Reshaping a minibinder against a UPF0125 protein

A lone cysteine lies on a strand of the binding site of UPF0125 protein CR105_07535, from Oxalobacteraceae, sharing that surface with aromatic side chains and basic loops. This protein was the target for a helical minibinder of 73 residues.

Target sequence: MADMLPVAVCYATPTMELLREFEVAPGTTIGEALTQSGVLDELGIGIDSCPVGIFAKKKPLDTVLRAQDRIEIYRPLVADPKDSRRRRAVKKQG

Starting binder: SDYEEEMEDILEAEGLSKYKKEMKKVMRELKKLSKTMSEDELHKVASSRLSIQLITNAAVVDFLEDYIDYILN

A model of the two together, with the target as the first chain:
């Protein structure tokens, strides 16, 4: 029996959700799994364009996966961080 | 409560207002569990109990990291 690890990747926006389950060889990293799975091409994003993580915690791309890990691709920030900070201040006043 | 107010602002800005009650519930659960759980265990609880829409949002995850650090210290 192949010594493969079941893992998943998820991503979502307000209008769509993606959950892809697949297997990786032991020692596979987050970056390798994202590349091998083809999800980056499906989403039209580059490997360095979004933060990623596992279980609601950001992780570097060279993190080695364990069985049952679910990789999270965090929605890319299109807003300037300064704009995000300014928007929060305005909203607090309103 | 400062964290709850910030959470509500973040969810509104991200178009996730319908998740406010869910997020509050999980925040209370995480605080209770922080008395006996490690940082990694709390992150796993957050990931397993929150909707995929929440845990794949960068602003929400940044908030959760800060909140979990706060309730542990």
């Amino acid at each position: 029996m192949a010594d493969m690890l079941p893992v998943a990747v998820c991503y979502a926006t307000p209008t769509m959700e993606l959950l892809r389950e697949f297997e990786v060889a032991p020692g596979t990293t987050i970056g390798e799994a994202l590349t091998q799975s083809g999800v980056l091409d499906e989403l039209g994003i580059g490997i360095d364009s979004c933060p990623v993580g596992i279980f609601a915690k950001k992780k570097p791309l060279d993190t080695v996966l364990r069985a049952q890990d679910r990789i999270e691709i965090y929605r890319p920030l299109v807003a300037d961080p300064k704009d995000s900070r300014r928007r929060r201040a305005v909203k607090k006043q309103g | 409560s400062d964290y709850e107010e910030e959470m509500e602002d973040i969810l509104e800005a991200e178009g996730l207002s319908k998740y406010k009650k869910e997020m509050k519930k999980v925040m209370r659960e995480l605080k209770k569990l922080s008395k006996t759980m490690s940082e990694d265990e709390l992150h796993k609880v957050a990931s397993s109990r929150l909707s995929i829409q929440l845990i794949t949002n960068a602003a929400v995850v940044d908030f959760l990291e800060d909140y979990i650090d706060y309730i542990l210290n």

All structures and binding effects here were computed rather than measured, and they could be mistaken. Each variant was built from the best design so far, the incumbent, and compared with it. Mutations always refer to the binder.

The first variant combined E6Y and T56S. Glu6, in helix 1, had no lasting target contact, while Thr56, in helix 4, rested against the target's Cys10 and Tyr11 and shared a backbone hydrogen bond with Arg75. Against the incumbent, the pair was predicted to leave binding about unchanged, and it was not kept. Ser56 held the Arg75 bond, shifted its packing to Tyr11 and Ala12, and bonded to the Ala12 backbone, while Tyr6 grazed target Arg85. The new contacts may simply have offset the old.

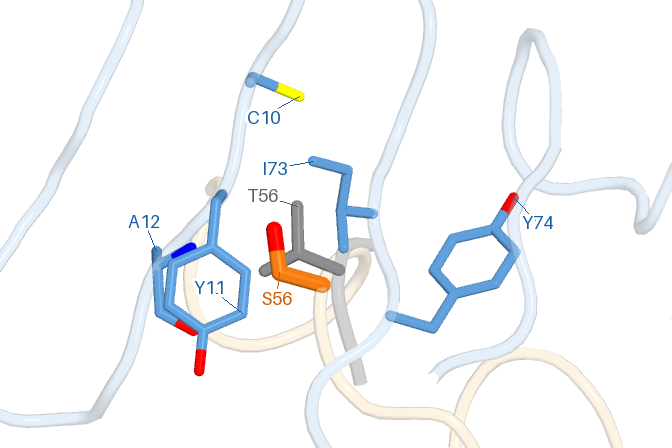
T56S beside target Cys10, Tyr11 and Ala12, with the old side chain gray, the new one orange and target residues blue. In every panel, a dashed line is a polar contact in that particular model; the discussion ignores those that don't recur across predictions.

E39K and S47M altered helix 3, where Glu39 formed a salt bridge with target Lys57, and Ser47 touched target Phe55 and hydrogen-bonded to Arg70 and Glu72. In the modelled complex, this variant bound far less favorably than the incumbent. It could not be placed reliably on the target, so charge repulsion and lost serine bonds are only plausible explanations.

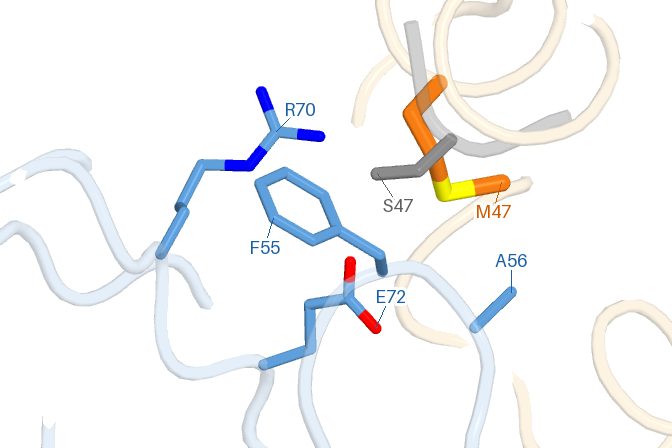
S47M with target Phe55, Arg70 and Glu72.

H43F and I52F introduced phenylalanines into helices 3 and 4. His43 had bonded to the target's Ala56 backbone and leaned on Lys57, while Ile52 lay against target Cys10 and Glu17. The predicted consequence for complex formation was a loss. Phe52 added contact with target Arg70, but Phe43 could only pack, and binder Glu65 lost its bond to the target's Lys58 backbone. Extra bulk apparently did not repay the missing hydrogen bonds.

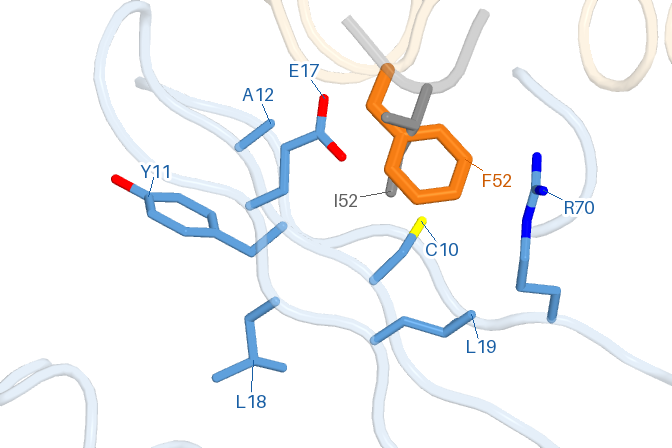
I52F with target Cys10, Glu17 and Arg70.

E5R and H43Y replaced Glu5 in helix 1, which had no steady partner, and the histidine bonded to target Ala56. Together they rendered the binder less potent in the predictions. Arg5 found no partner either, and Tyr43 lay against target Ala56 and Lys57 without the hydrogen bond. Binder Glu39 also lost its salt bridge, suggesting that the larger ring disturbed its surroundings.

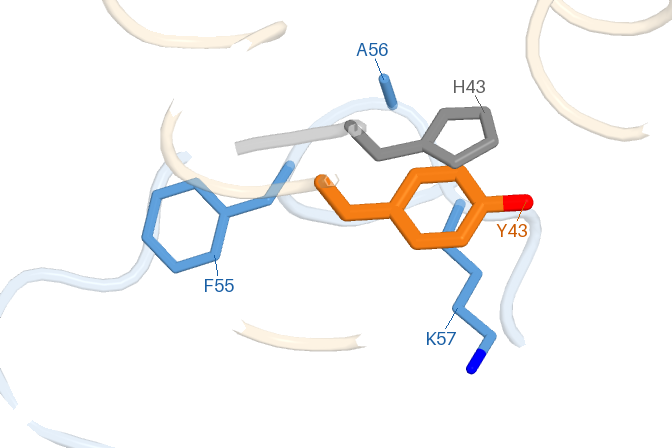
H43Y with target Phe55, Ala56 and Lys57.

H43F was next paired with T56Q, changing the residues that met the target at Ala56 and Lys57 and at Cys10 and Tyr11. The computed verdict was a large loss of affinity. Phe43 again lacked the backbone bond, whereas Gln56 kept the threonine's contacts and added target Ala12. Crowding is possible, but the contacts did not explain the size of the loss.

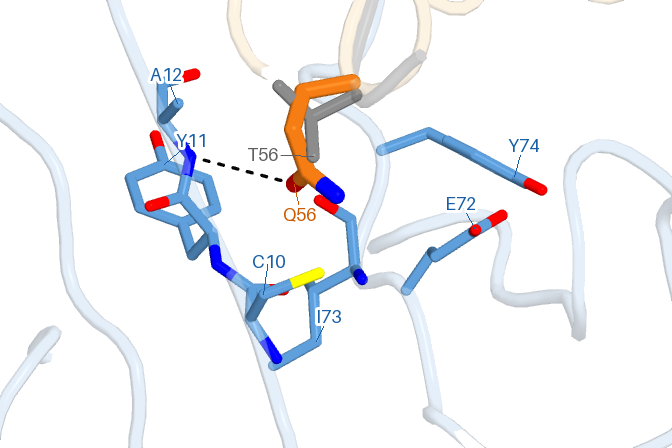
T56Q with target Cys10, Tyr11 and Ala12.

E14G and L64Y changed helices 1 and 5. Glu14 had formed a salt bridge with target Arg75, and Leu64 had just brushed target Ala56. Against the incumbent, binding was predicted to stay about the same, and neither mutation was kept. Neither new residue held a target contact, though binder Ile55 now reached target Ala56. The Arg75 salt bridge seemed dispensable, as charge pairs exposed to water often are.

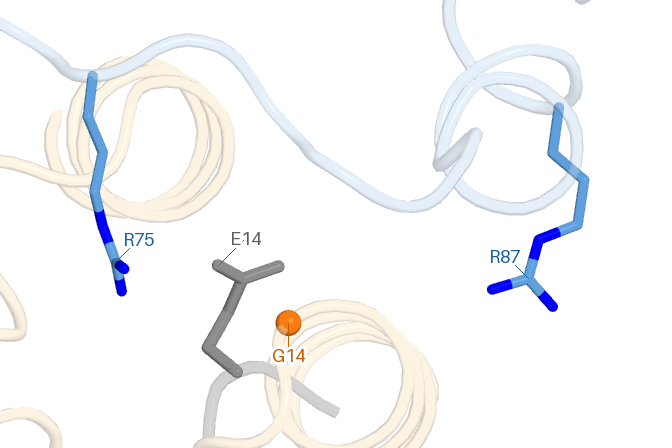
E14G with target Arg75 and Arg87.

H43Y and I52S exchanged the histidine bonded to target Ala56 and the isoleucine covering target Cys10 and Glu17. In simulations, the variant bound far less favorably than the incumbent. No dependable arrangement of the complex emerged, though giving up a hydrogen bond and nonpolar packing together could account for the result.

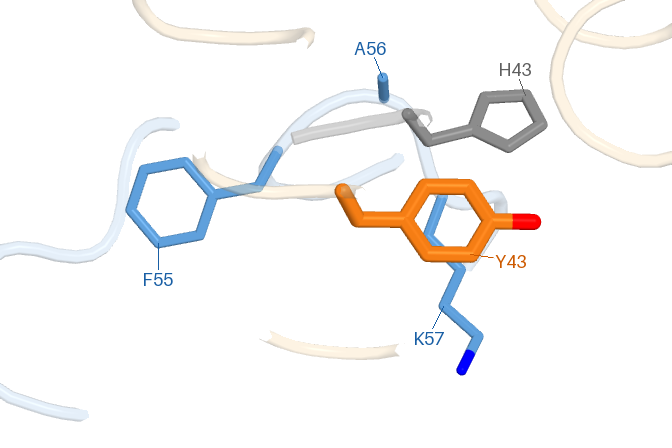
H43Y with target Phe55, Ala56 and Lys57.

E12F and S47Q replaced Glu12, a helix 1 residue without a regular target partner, and the serine that met target Phe55, Arg70 and Glu72. The modelled effect on complex formation was a loss. Phe12 made no lasting contact. Gln47 packed against Phe55 and Arg70 and kept its backbone bond to Arg70, but the side-chain bonds to Arg70 and Glu72 disappeared. Glutamine is polar too, yet probably too long to put its amide where the hydroxyl had been.

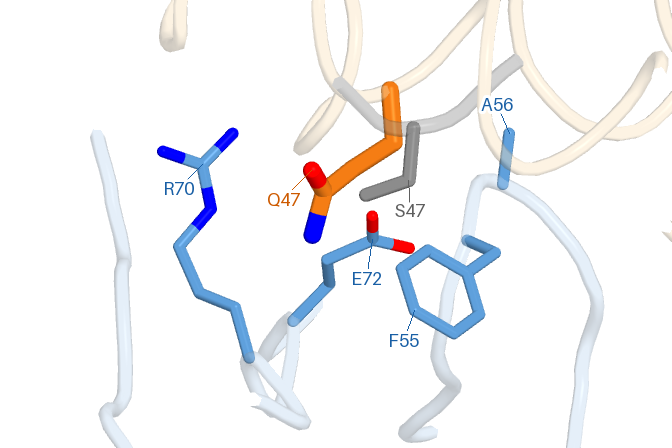
S47Q with target Phe55, Arg70 and Glu72.

E14Q and E65D neutralized the partner of target Arg75 and shortened the helix 5 glutamate that lay along target Lys58 and bonded to its backbone. The pair left the binder neither more nor less potent in the predictions, so the starting design remained the incumbent. Gln14 skimmed target Arg75, Leu77 and Val78, while Asp65 lost hold of Lys58. Binder Ala58 gained a backbone bond to target Arg75 and packing against Pro76, which may have compensated.

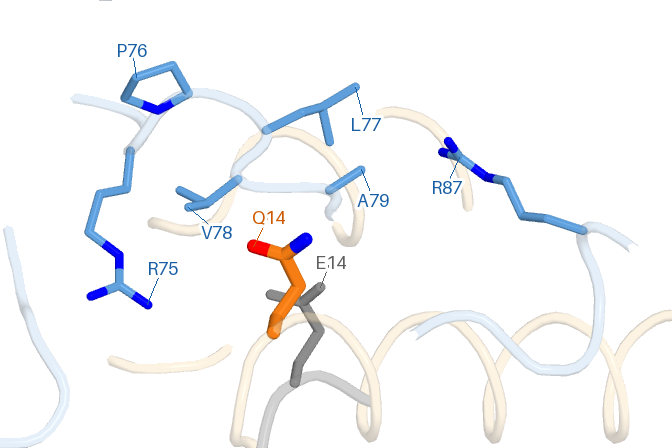
E14Q with target Arg75, Leu77 and Val78.

D62N and D66E both fell in helix 5, where Asp62 formed a salt bridge with target Lys58 and Asp66 had no steady contact. The computed verdict was a gain in affinity, and this variant became the incumbent. Asn62 hydrogen-bonded to Lys58, while Glu66 still had no partner. A neutral amide may cost less to withdraw from water than a carboxylate, but the contacts gave no clear explanation, and neither mutation was tested alone.

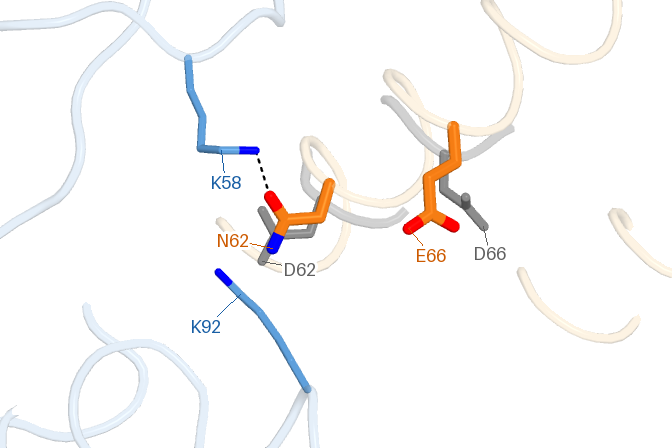
D62N and D66E with target Lys58 and Lys92.

I52H and V61M came next. In the new incumbent's model, Ile52 rested on target Ala12, and Val61, in helix 5, sat against target Ala56 and Tyr74. The mutations were predicted to make a far poorer binder. His52 touched and hydrogen-bonded to target Glu17, and Met61 added target Lys57 to its contacts, but binder Glu65 lost its packing against Lys57 and its salt bridge to Lys58. The longer methionine may have displaced the glutamate, or the polar ring may have suited position 52 poorly.

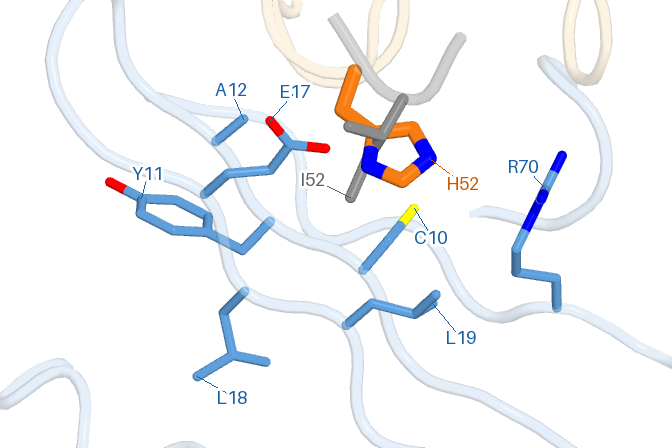
I52H with target Cys10, Ala12 and Glu17.

I52K and A58G replaced the isoleucine on target Ala12 and a helix 5 alanine that lightly touched target Tyr74 and Arg75. In the modelled complex, the variant bound less favorably than the incumbent. Lys52 lay along target Cys10 and Glu17 but brought its positive charge near Arg70, while Gly58 kept the same faint contacts. Repulsion was a likely cost, and glycine may also have loosened the helix.

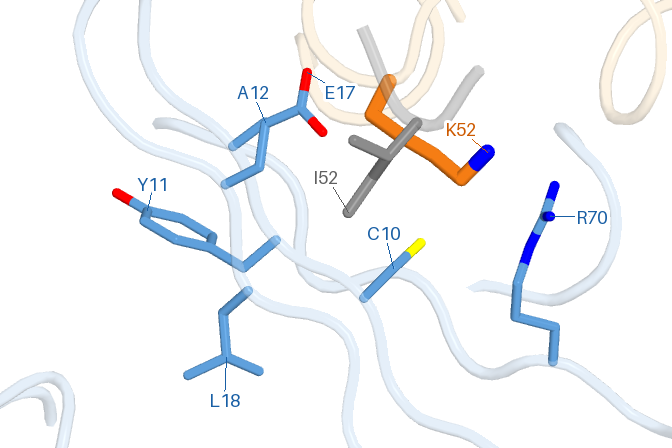
I52K with target Cys10, Glu17 and Arg70.

E39K, H43F and A58E changed the salt-bridge partner of target Lys57, the histidine bonded to target Ala56, and the alanine near target Tyr74 and Arg75. The predicted consequence was a large loss. Glu58 packed against target Tyr74 and Lys58 and formed a salt bridge with the lysine, but binder Glu65 lost contacts in that same loop. Lys39 had no steady partner, and Phe43 packed without a hydrogen bond. The new charge pair apparently could not make up for so much disruption.

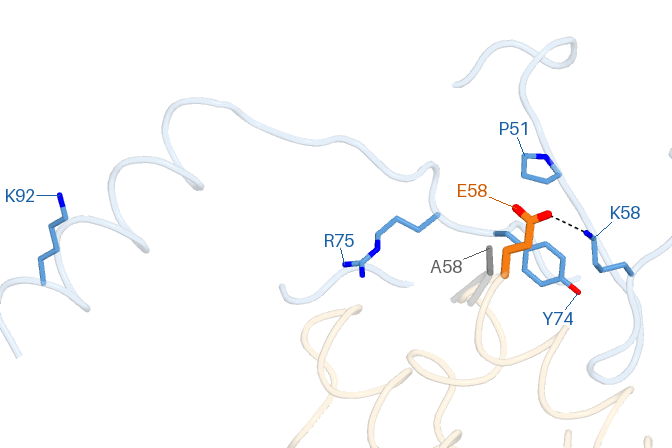
A58E with target Lys58, Tyr74 and Arg75.

E6Y, A13P and E14Q all lay in helix 1. Glu6 and Ala13 had no lasting target contacts, and Glu14 by now only grazed target Arg75 and Leu77. Together the mutations rendered the binder more potent in the predictions, and all were carried forward. Gln14 settled against Leu77, while Tyr6 and Pro13 found no partners. Since E6Y and E14Q had each appeared in neutral variants, proline may have helped by reshaping the helix, though the background had also changed and its role was not isolated.

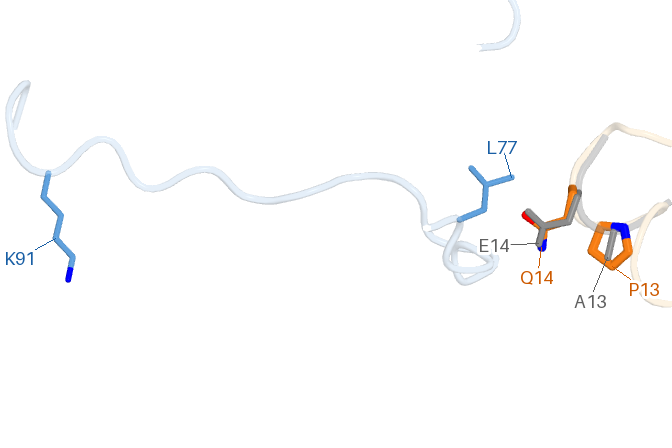
E14Q and A13P with target Leu77 and Lys91.

Q14E, H43L and I52K altered the glutamine on target Leu77, the histidine at target Ala56 and Lys57, and the isoleucine, now back against target Cys10 and Glu17. The computed verdict was a large loss of affinity. All three replacements kept their packing, but Leu43 could not bond to the Ala56 backbone, and Lys52 again approached target Arg70. Binder Glu39 lost its salt bridge, and binder Gln53 its bond to the target's Thr13 backbone. Occupying the same space seemed insufficient without matching the polar groups.

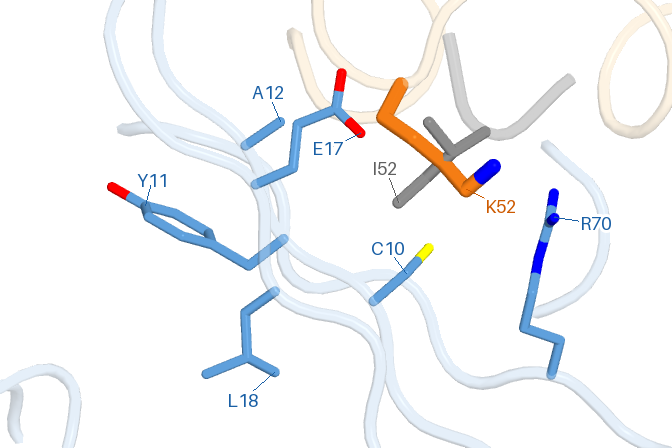
I52K with target Cys10, Glu17 and Arg70.

T56M and N57W enlarged the threonine against target Cys10 and Tyr11 and the adjoining loop asparagine, which brushed target Tyr74 and Arg75. Against the incumbent, they were predicted to leave a far poorer binder. Met56 kept the backbone bond to Arg75 but packed only against target Ala12, and Trp57 leaned on Arg75. Binder Ser47 lost its backbone bond to target Arg70, and binder Ile55 left target Glu72, suggesting that the added bulk shifted the binder.

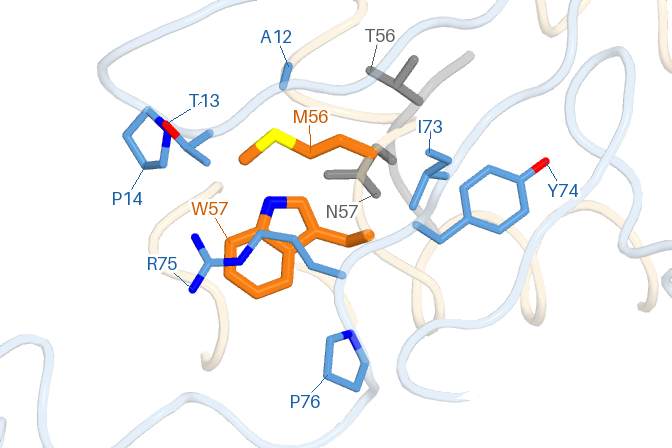
T56M and N57W with target Ala12, Tyr74 and Arg75.

L54G and T56S shrank two residues in helix 4. Leu54 had no steady target contact, while Thr56 still met target Cys10, Tyr11 and Arg75. In simulations, the variant bound more favorably than the incumbent and replaced it. Ser56 packed against target Tyr11 and Ala12, bonded to the Ala12 backbone and kept the Arg75 bond, while Gly54 had no partner. Binder Gln14 gained a bond to the target's Ala79 backbone, and binder Ile52 reached target Leu19, although contacts with target Glu17 and Glu72 were lost. Because T56S had been neutral alongside E6Y, the benefit may have depended on Gly54 or on the mutations adopted since.

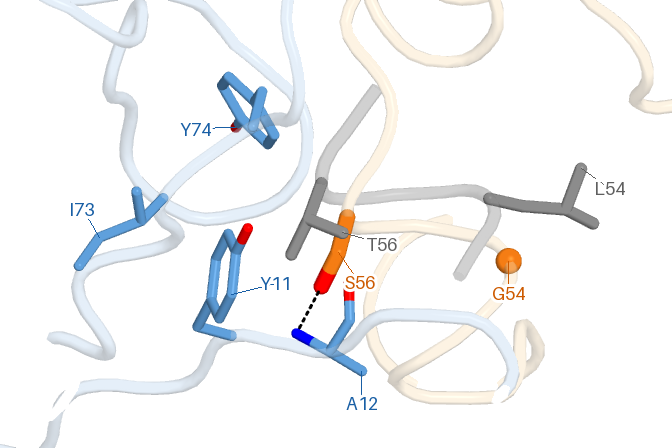
T56S and L54G with target Tyr11, Ala12 and Tyr74, the old binder laid onto the new pose.

This last variant was the best overall, predicted to bind far better than the starting design and with a confidently modelled interface. It carried E6Y, A13P, E14Q, L54G, T56S, D62N and D66E.

Final binder: SDYEEYMEDILEPQGLSKYKKEMKKVMRELKKLSKTMSEDELHKVASSRLSIQGISNAAVVNFLEEYIDYILN

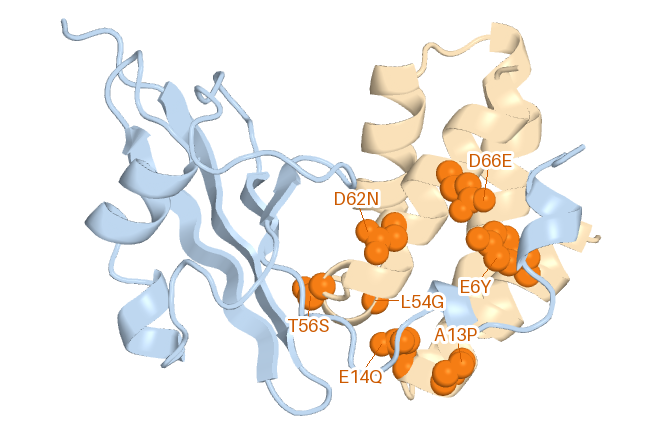
The whole final complex, with the target pale blue, the binder pale orange and the side chains that differ from the start as orange spheres.

Mutations always came in groups, so the preferences at single positions are inferences. On binder helix 3, the predictions favored an acid at 39 for target Lys57, a histidine at 43 to bond to the target's Ala56 backbone, and a small hydroxyl at 47 for target Arg70 and Glu72, with binder Lys44 resting on target Phe55. On helix 4, they favored a branched nonpolar isoleucine at 52 over target Cys10, Glu17 and Leu19, and a small serine or threonine at 56, whose backbone paired with target Arg75. Binder Gln53 and Ile55, never mutated, completed that surface.

On helix 5, the favored design kept compact side chains at 58 and 61, against target Pro76 and Tyr74 respectively, and met target Lys58 with an amide at 62 and a glutamate at 65. Position 14 was more forgiving, with glutamine lying against target Leu77 and bonding to the backbone beyond it. The predictions went against variants that put lysine at 39 or 52 near the target's positive charges, traded the hydrogen bonds of binder His43 or Ser47 for packing, replaced Ile52 with any residue tried, or added bulk at 56 or 61.